Q: The target is a glutaredoxin domain-containing protein from a viral metagenome.

Target sequence: MEFEEPSKTVYTIYSKSGCTFCTKVKKLLQEKNYAFDMIDCDEYLLDDKEGFLEFIKDRAGKEYRTFPIVFRCGNFVGGFTETKKLIDIEEVFAGF

Starting minibinder: GEEEDKIFFRKYEKKFMILANKLKNFSKNLRELVFELLEEKLEKLEKNNQLREALIFLKFMAKLYKFDDPEFIKFLKEVYSKLIEELSR

In silico complex, binder last:
């Protein structure tokens, strides 16, 4: 099964149905005016869950099985908490 | 000069202390992403001819950070030296 690659130019959110923190990270990026792609993984998880998680592992450099799964410009960030940490830092830089 | 640096650091000291606290608990992966953000910001400041702001920002970051990653420390020192050289011309 072919999985969509994370964007090399914006944030990417891999999400699934019923994921509260997927909604929270989407809102965070929207509120802070960050461009992003959101990829619905429901079919991936139904059709080839282990293949998808291996695809993520290869790109994240570690096993990561919880949603959301966030990348920035092709680099793995983590979930909601890690994304918020990174954005908080970027806001300090923007104050210059 | 040194007096202007003191005024700038006093104005932004609280922001830089918040930054230092946030970074001390970052994973290696997140610290590398912060490194990329820092490079992006410095390029923007250089394009805008804001070299003094870039130098003061790095100077403050270098003084506040206690990183156990020598490659990150090396990068900060290299950028600092480069900016000092540019401002001295």
């Amino acid at each position: 099964m072919e999985f969509e690659e994370p964007s090399k130019t914006v944030y990417t959110i891999y999400s699934k149905s019923g994921c509260t923190f997927c909604t929270k990270v989407k809102k965070l990026l929207q509120e802070k005016n960050y461009a992003f792609d959101m990829i619905d993984c429901d079919e991936y998880l139904l059709d080839d869950k282990e293949g998808f998680l291996e695809f993520i592992k290869d790109r994240a450099g570690k096993e990561y099985r919880t949603f959301p799964i966030v990348f920035r410009c092709g680099n793995f960030v983590g979930g909601f908490t890690e994304t918020k940490k990174l954005i908080d830092i970027e806001e300090v830089f923007a104050g210059f | 000069g040194e007096e202007e640096d003191k005024i700038f650091f006093r104005k932004y000291e609280k922001k830089f202390m918040i930054l230092a606290n946030k970074l001390k608990n970052f994973s290696k992966n997140l610290r590398e992403l912060v490194f990329e953000l820092l490079e992006e910001k410095l390029e923007k400041l250089e394009k805008n001819n804001q070299l003094r702001e870039a130098l003061i920002f790095l100077k403050f970051m270098a003084k506040l950070y206690k990183f156990d990653d020598p490659e990150f420390i090396k990068f900060l020192k290299e950028v600092y030296s480069k900016l000092i050289e540019e401002l001295s011309r």

All structures and binding effects discussed here are model predictions, not experimental measurements.

What does K41R do to the starting binder?

A: It is predicted to be tolerated, with no real gain. K41, in binder helix 2, rests against target F93 and F96 and hydrogen-bonds to their backbones. Arginine keeps these interactions, so either long, positive side chain seems to serve. The starting design remains the incumbent.

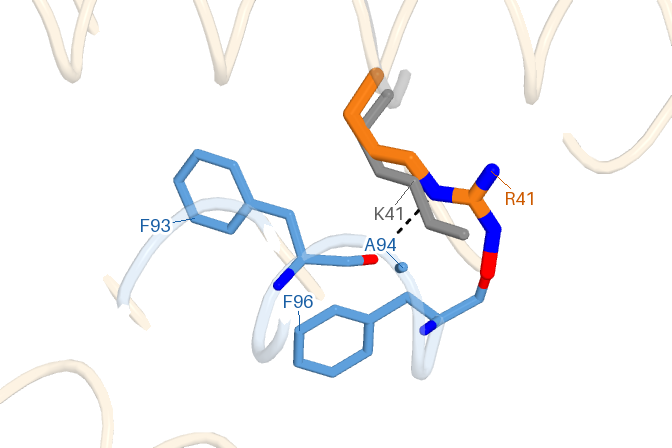
K41R beside target F93, A94 and F96, with the old side chain gray, the new one orange and target residues blue. Each close-up shows one of several predicted models, with close polar atoms joined by dashes; some don't hold up in repeat predictions, and the text doesn't count them.

Q: What about K22V?

A: Predicted affinity falls sharply. K22, in helix 1, lies against target I89, and with valine the model cannot place the binder reliably. Valine may be too short to replace the lysine's long hydrocarbon stem, and it also favors helices less.

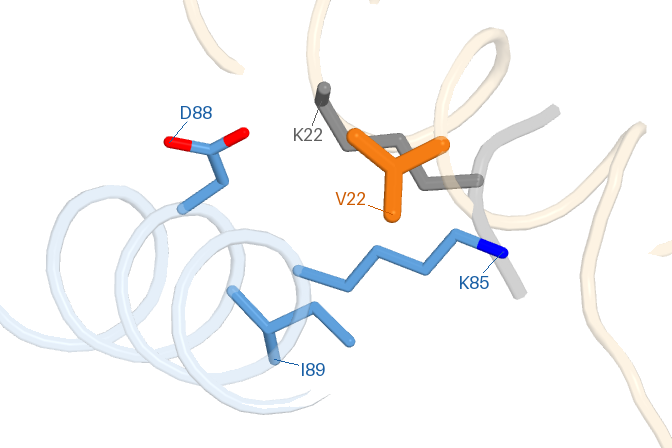
K22V with target K85, D88 and I89.

Q: How does V34A compare?

A: It performs about the same in silico. V34, in helix 2, contacts target I89, whereas alanine only grazes L86, I89 and F93. Binder L19 also loses target V92. The valine's extra bulk appears dispensable, but removing it gains nothing, so the incumbent stays.

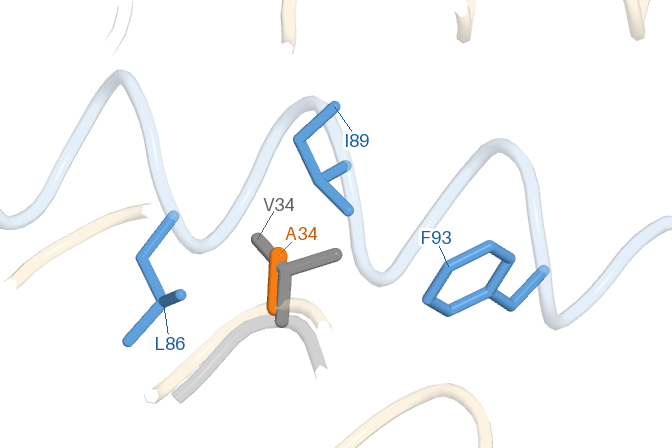
V34A with target L86, I89 and F93.

Q: And L23R?

A: This is predicted to destabilize the complex severely. L23, in helix 1, also meets target I89, and the arginine design has no dependable docking position. A large charged group is probably hard to accommodate where leucine offers a nonpolar partner to the isoleucine.

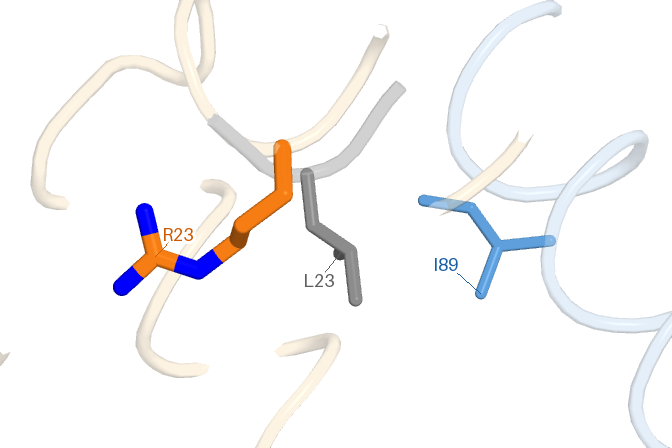
L23R next to target I89.

Q: What happens with N29D?

A: Predicted affinity is essentially unchanged. N29, in helix 2, hydrogen-bonds to the backbone of target F76, a strand residue. Aspartate gives up that bond and forms a salt bridge with target K62, while binder L33 loses target N75. One polar interaction plausibly compensates for the other, and the incumbent keeps N29.

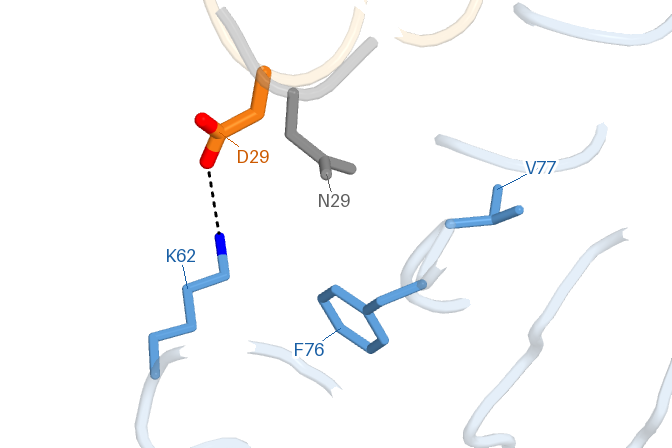
N29D with target K62, F76 and V77.

Q: How does F8Y fare?

A: The mutation is predicted to be tolerated. F8, in helix 1, touches target F96, but tyrosine makes no lasting contact with the target. Binder L37 also slips off target R72. These contacts seem to contribute little, and the starting design is still the incumbent.

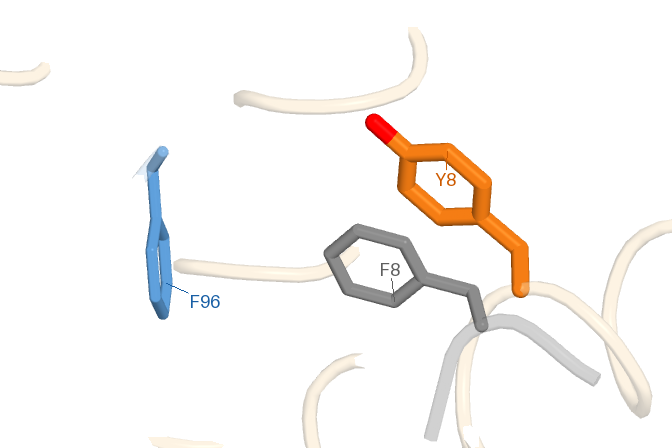
F8Y near target F96.

Q: What does F57V do?

A: It outperforms the incumbent in silico and replaces it. F57, in helix 3, sits against target F93 and F96, and valine retains both. Binder L45 and E53 now reach F96 too, although L37 loses F93. The smaller side chain may let the target's last residue settle further among the binder helices. Binder L30 also gains target K85, but it does so in several neutral designs, making that an unlikely explanation.

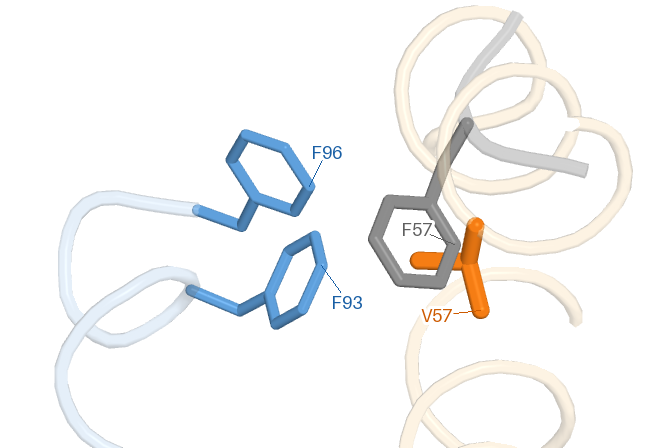
F57V with target F93 and F96, the old binder superimposed on the new pose.

Q: What about E53I on that background?

A: It is predicted to be very damaging. E53, in helix 3, lies against target F96, yet isoleucine leaves the binder's placement uncertain. A hydrophobic residue is evidently not enough to suit an aromatic neighbor. This spot may need a flexible side chain with a polar tip.

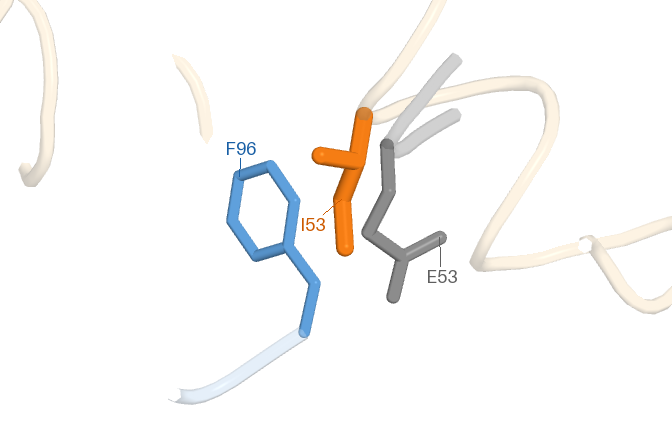
E53I with target F96, the variant superimposed on the earlier design's pose.

Q: And L33F?

A: Predicted affinity drops steeply. L33, in helix 2, fits against target N75 and V77 on a strand and L86 on a helix. With phenylalanine, no trustworthy complex emerges. The rigid ring is probably too large for the space between those elements.

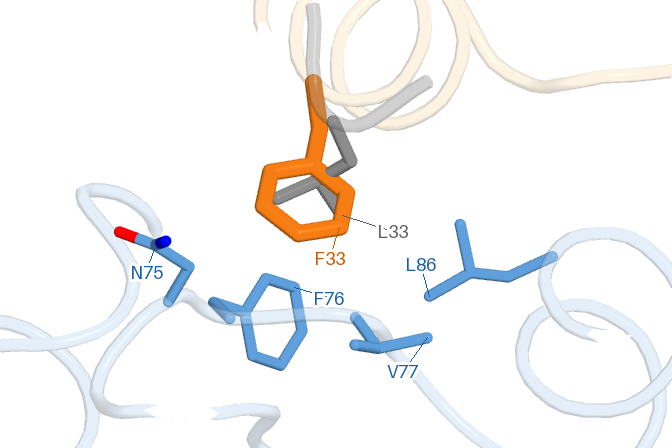
L33F with target N75, F76, V77 and L86.

Q: How does L38K/V57I do?

A: The pair underperforms badly in silico. In the incumbent, helix 2's L38 contacts target F93, and V57 contacts F93 and F96. The new design has no reliable binding arrangement. A lysine charge in this hydrophobic cluster is a plausible cause, but the isoleucine's effect cannot be separated from it.

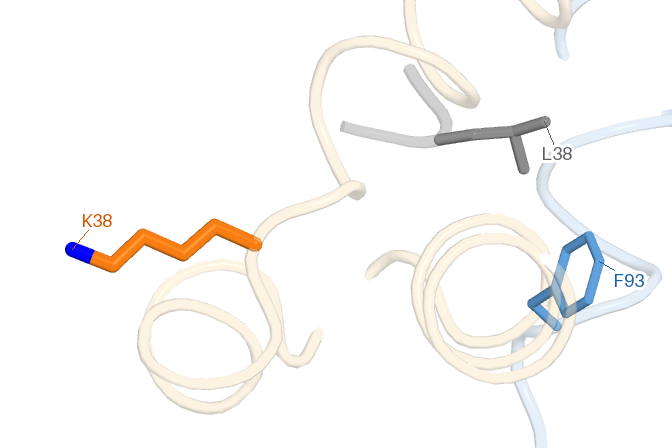
L38K with target F93, the variant superimposed on the earlier design's pose.

Q: What comes of L19A/L38T?

A: Together they are predicted to destabilize the complex greatly. L19, in helix 1, covers target I89 and F93, and L38 also meets F93. With both shortened, the model no longer settles on a position for the binder. Lost hydrophobic cover around F93 could explain this, though neither mutation can be blamed individually.

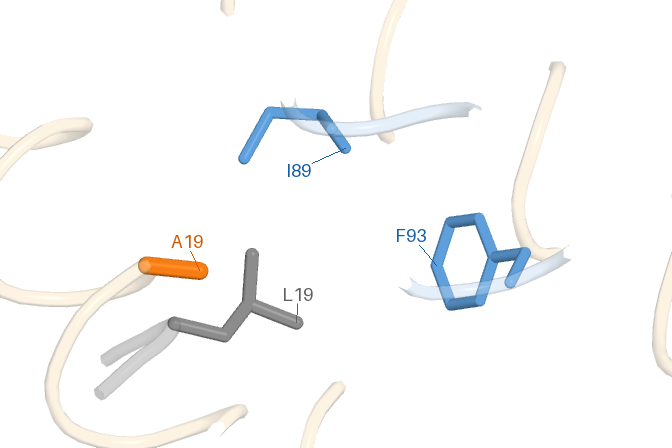
L19A with target I89 and F93.

Q: What about E40W?

A: Predicted affinity falls a long way. E40, in helix 2, forms a salt bridge with target R72, and the tryptophan design cannot be docked with confidence. Tryptophan removes the complementary charge and adds a bulky ring, and either change could be responsible.

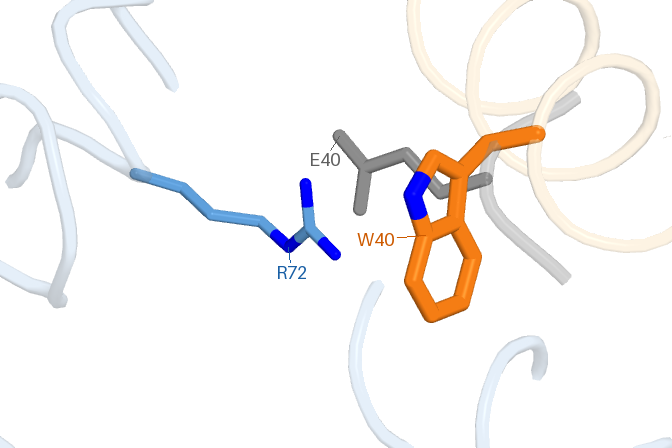
E40W beside target R72.

Q: How does L37V compare?

A: It is predicted to be advantageous and joins F57V in the incumbent. L37, in helix 2, contacts target L86 and E90. Valine keeps both and also touches R72, while binder L19 loses target F93 and binder F26 loses target I89. A shorter nonpolar side chain may seat the helix more comfortably, but this mix of gains and losses does not clearly explain the result.

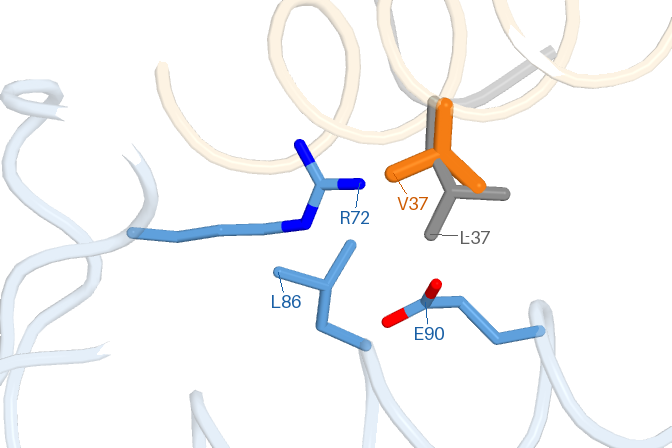
L37V with target R72, L86 and E90.

Q: What does V57G do?

A: It is predicted to be severely damaging. V57 supports target F93 and F96, and with glycine the modelled complex becomes unreliable. Glycine offers the rings no side chain and tends to loosen helices. Since valine outperforms both phenylalanine and glycine in silico, this position appears to want modest hydrophobic bulk.

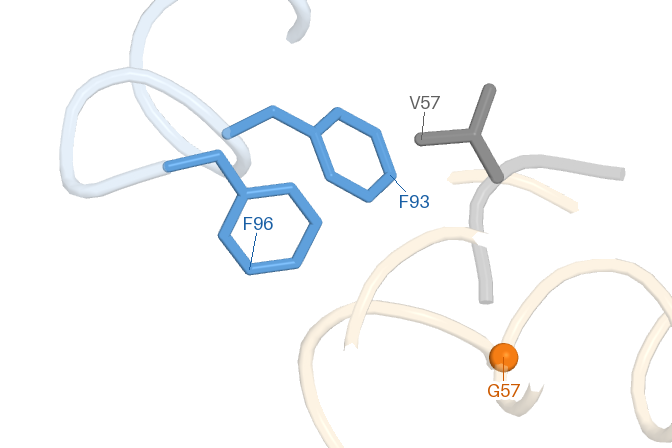
V57G with target F93 and F96, the variant superimposed on the earlier design's pose.

Q: And V37E/E40L?

A: This design underperforms by a wide margin in silico. V37 lies against target R72, L86 and E90, and E40 pairs with R72. After both changes, the binder's position is poorly defined. Leucine cannot keep the salt bridge, and the new glutamate would sit near nonpolar L86 and like-charged E90. Either or both could matter.

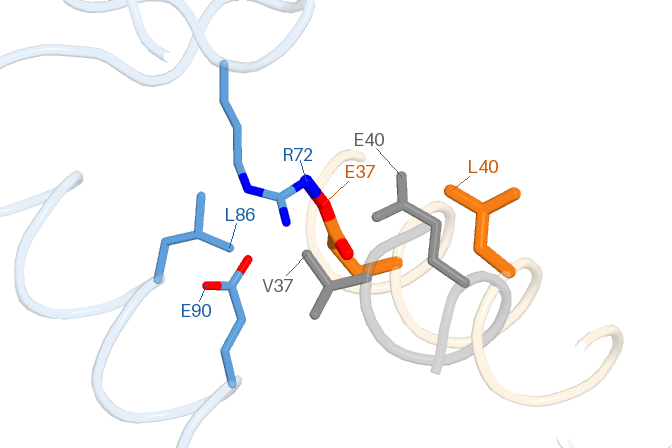
V37E/E40L with target R72, L86 and E90.

Q: What happens with K11A?

A: Predicted affinity holds level. Position 11, in helix 1, has no persistent target contact as either lysine or alanine, which probably explains the indifference. Binder F26 regains target I89 without evident benefit, so the incumbent remains L37V/F57V.

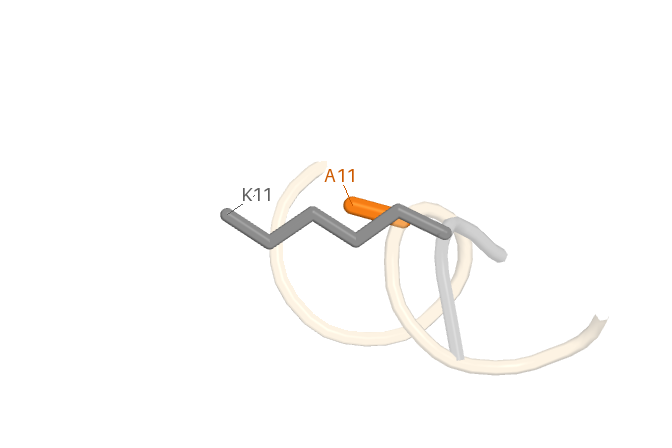
K11A, with no target residue close enough to be drawn.

Q: How does E53R/L58A fare?

A: The pair is predicted to stabilize the complex, and both mutations enter the incumbent. Arginine keeps the contact that E53 makes with target F96, while position 58, also in helix 3, has no stable target contact before or after. In helix 1, F8 and F9 gain F96, and Y12 hydrogen-bonds to the backbone of target G95. Meanwhile, binder L19, L23 and L33 lose target V92, I89 and N75, respectively.

The binder seems to close more fully around the target's tail. Arginine, like glutamate and unlike isoleucine, is flexible with a polar tip, and alanine might let the helices shift. Neither can be credited alone.

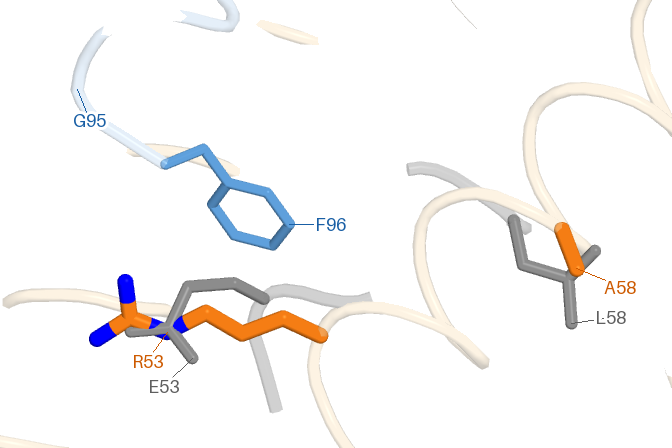
E53R/L58A with target G95 and F96.

Q: What about L33A?

A: It underperforms in silico, so the incumbent stands. L33 contacts target V77 and L86, but alanine reaches only L86. Binder N29 moves its hydrogen bond from the backbone of target F76 to that of V77, binder K15 gains target V92, and binder V57 loses target F93. Alanine probably underfills the space that phenylalanine seems to overfill.

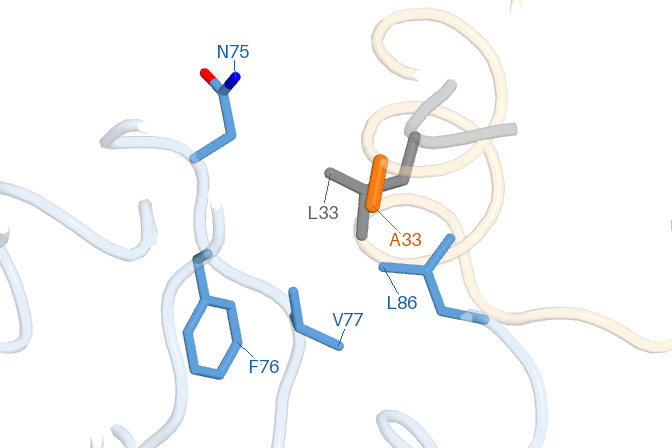
L33A with target N75, F76, V77 and L86.

Q: Which design is best overall?

A: L37V/E53R/F57V/L58A far outperforms the starting binder in silico, and its interface is predicted with confidence.

Final sequence: GEEEDKIFFRKYEKKFMILANKLKNFSKNLRELVFEVLEEKLEKLEKNNQLRRALIVAKFMAKLYKFDDPEFIKFLKEVYSKLIEELSR

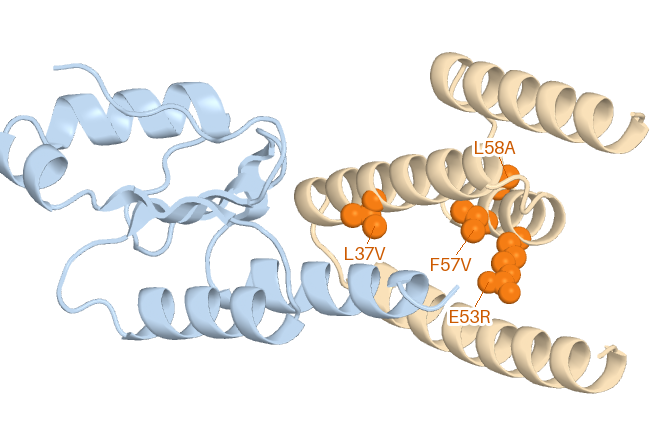
The whole final complex, with the target pale blue, the binder pale orange and side chains that differ from the start as orange spheres.

Q: What does this target want from a binder?

A: The predictions favor a fitted hydrophobic surface around the target's last helix and tail, especially I89, F93 and F96. Binder F16, L19, L38, V57 and F60 surround F93, while L19, F26 and V34 meet I89. F96 is enclosed by the aromatic residues F8, F9, Y12 and F16, together with K41, L45, R53, I56 and V57.

Size matters within that surface. The predictions prefer leucine at 33, between target V77 and L86, and valine over the larger starting residues at 37 and 57. Among polar positions, they favor glutamate at 40 opposite target R72, lysine or arginine at 41 for the tail's backbone, and a flexible, charged side chain at 53, with arginine accompanied by A58. Asparagine and aspartate both suit 29, and the substitutions at 8, 11 and 34 make little predicted difference.

The modelled results argue against large rings at 33 or 40, alanine at 33, glycine at 57, valine at 22, isoleucine at 53 and arginine at 23. They also discourage adding charge at 37 or 38 and shortening L19 and L38, although that evidence comes only from paired mutations.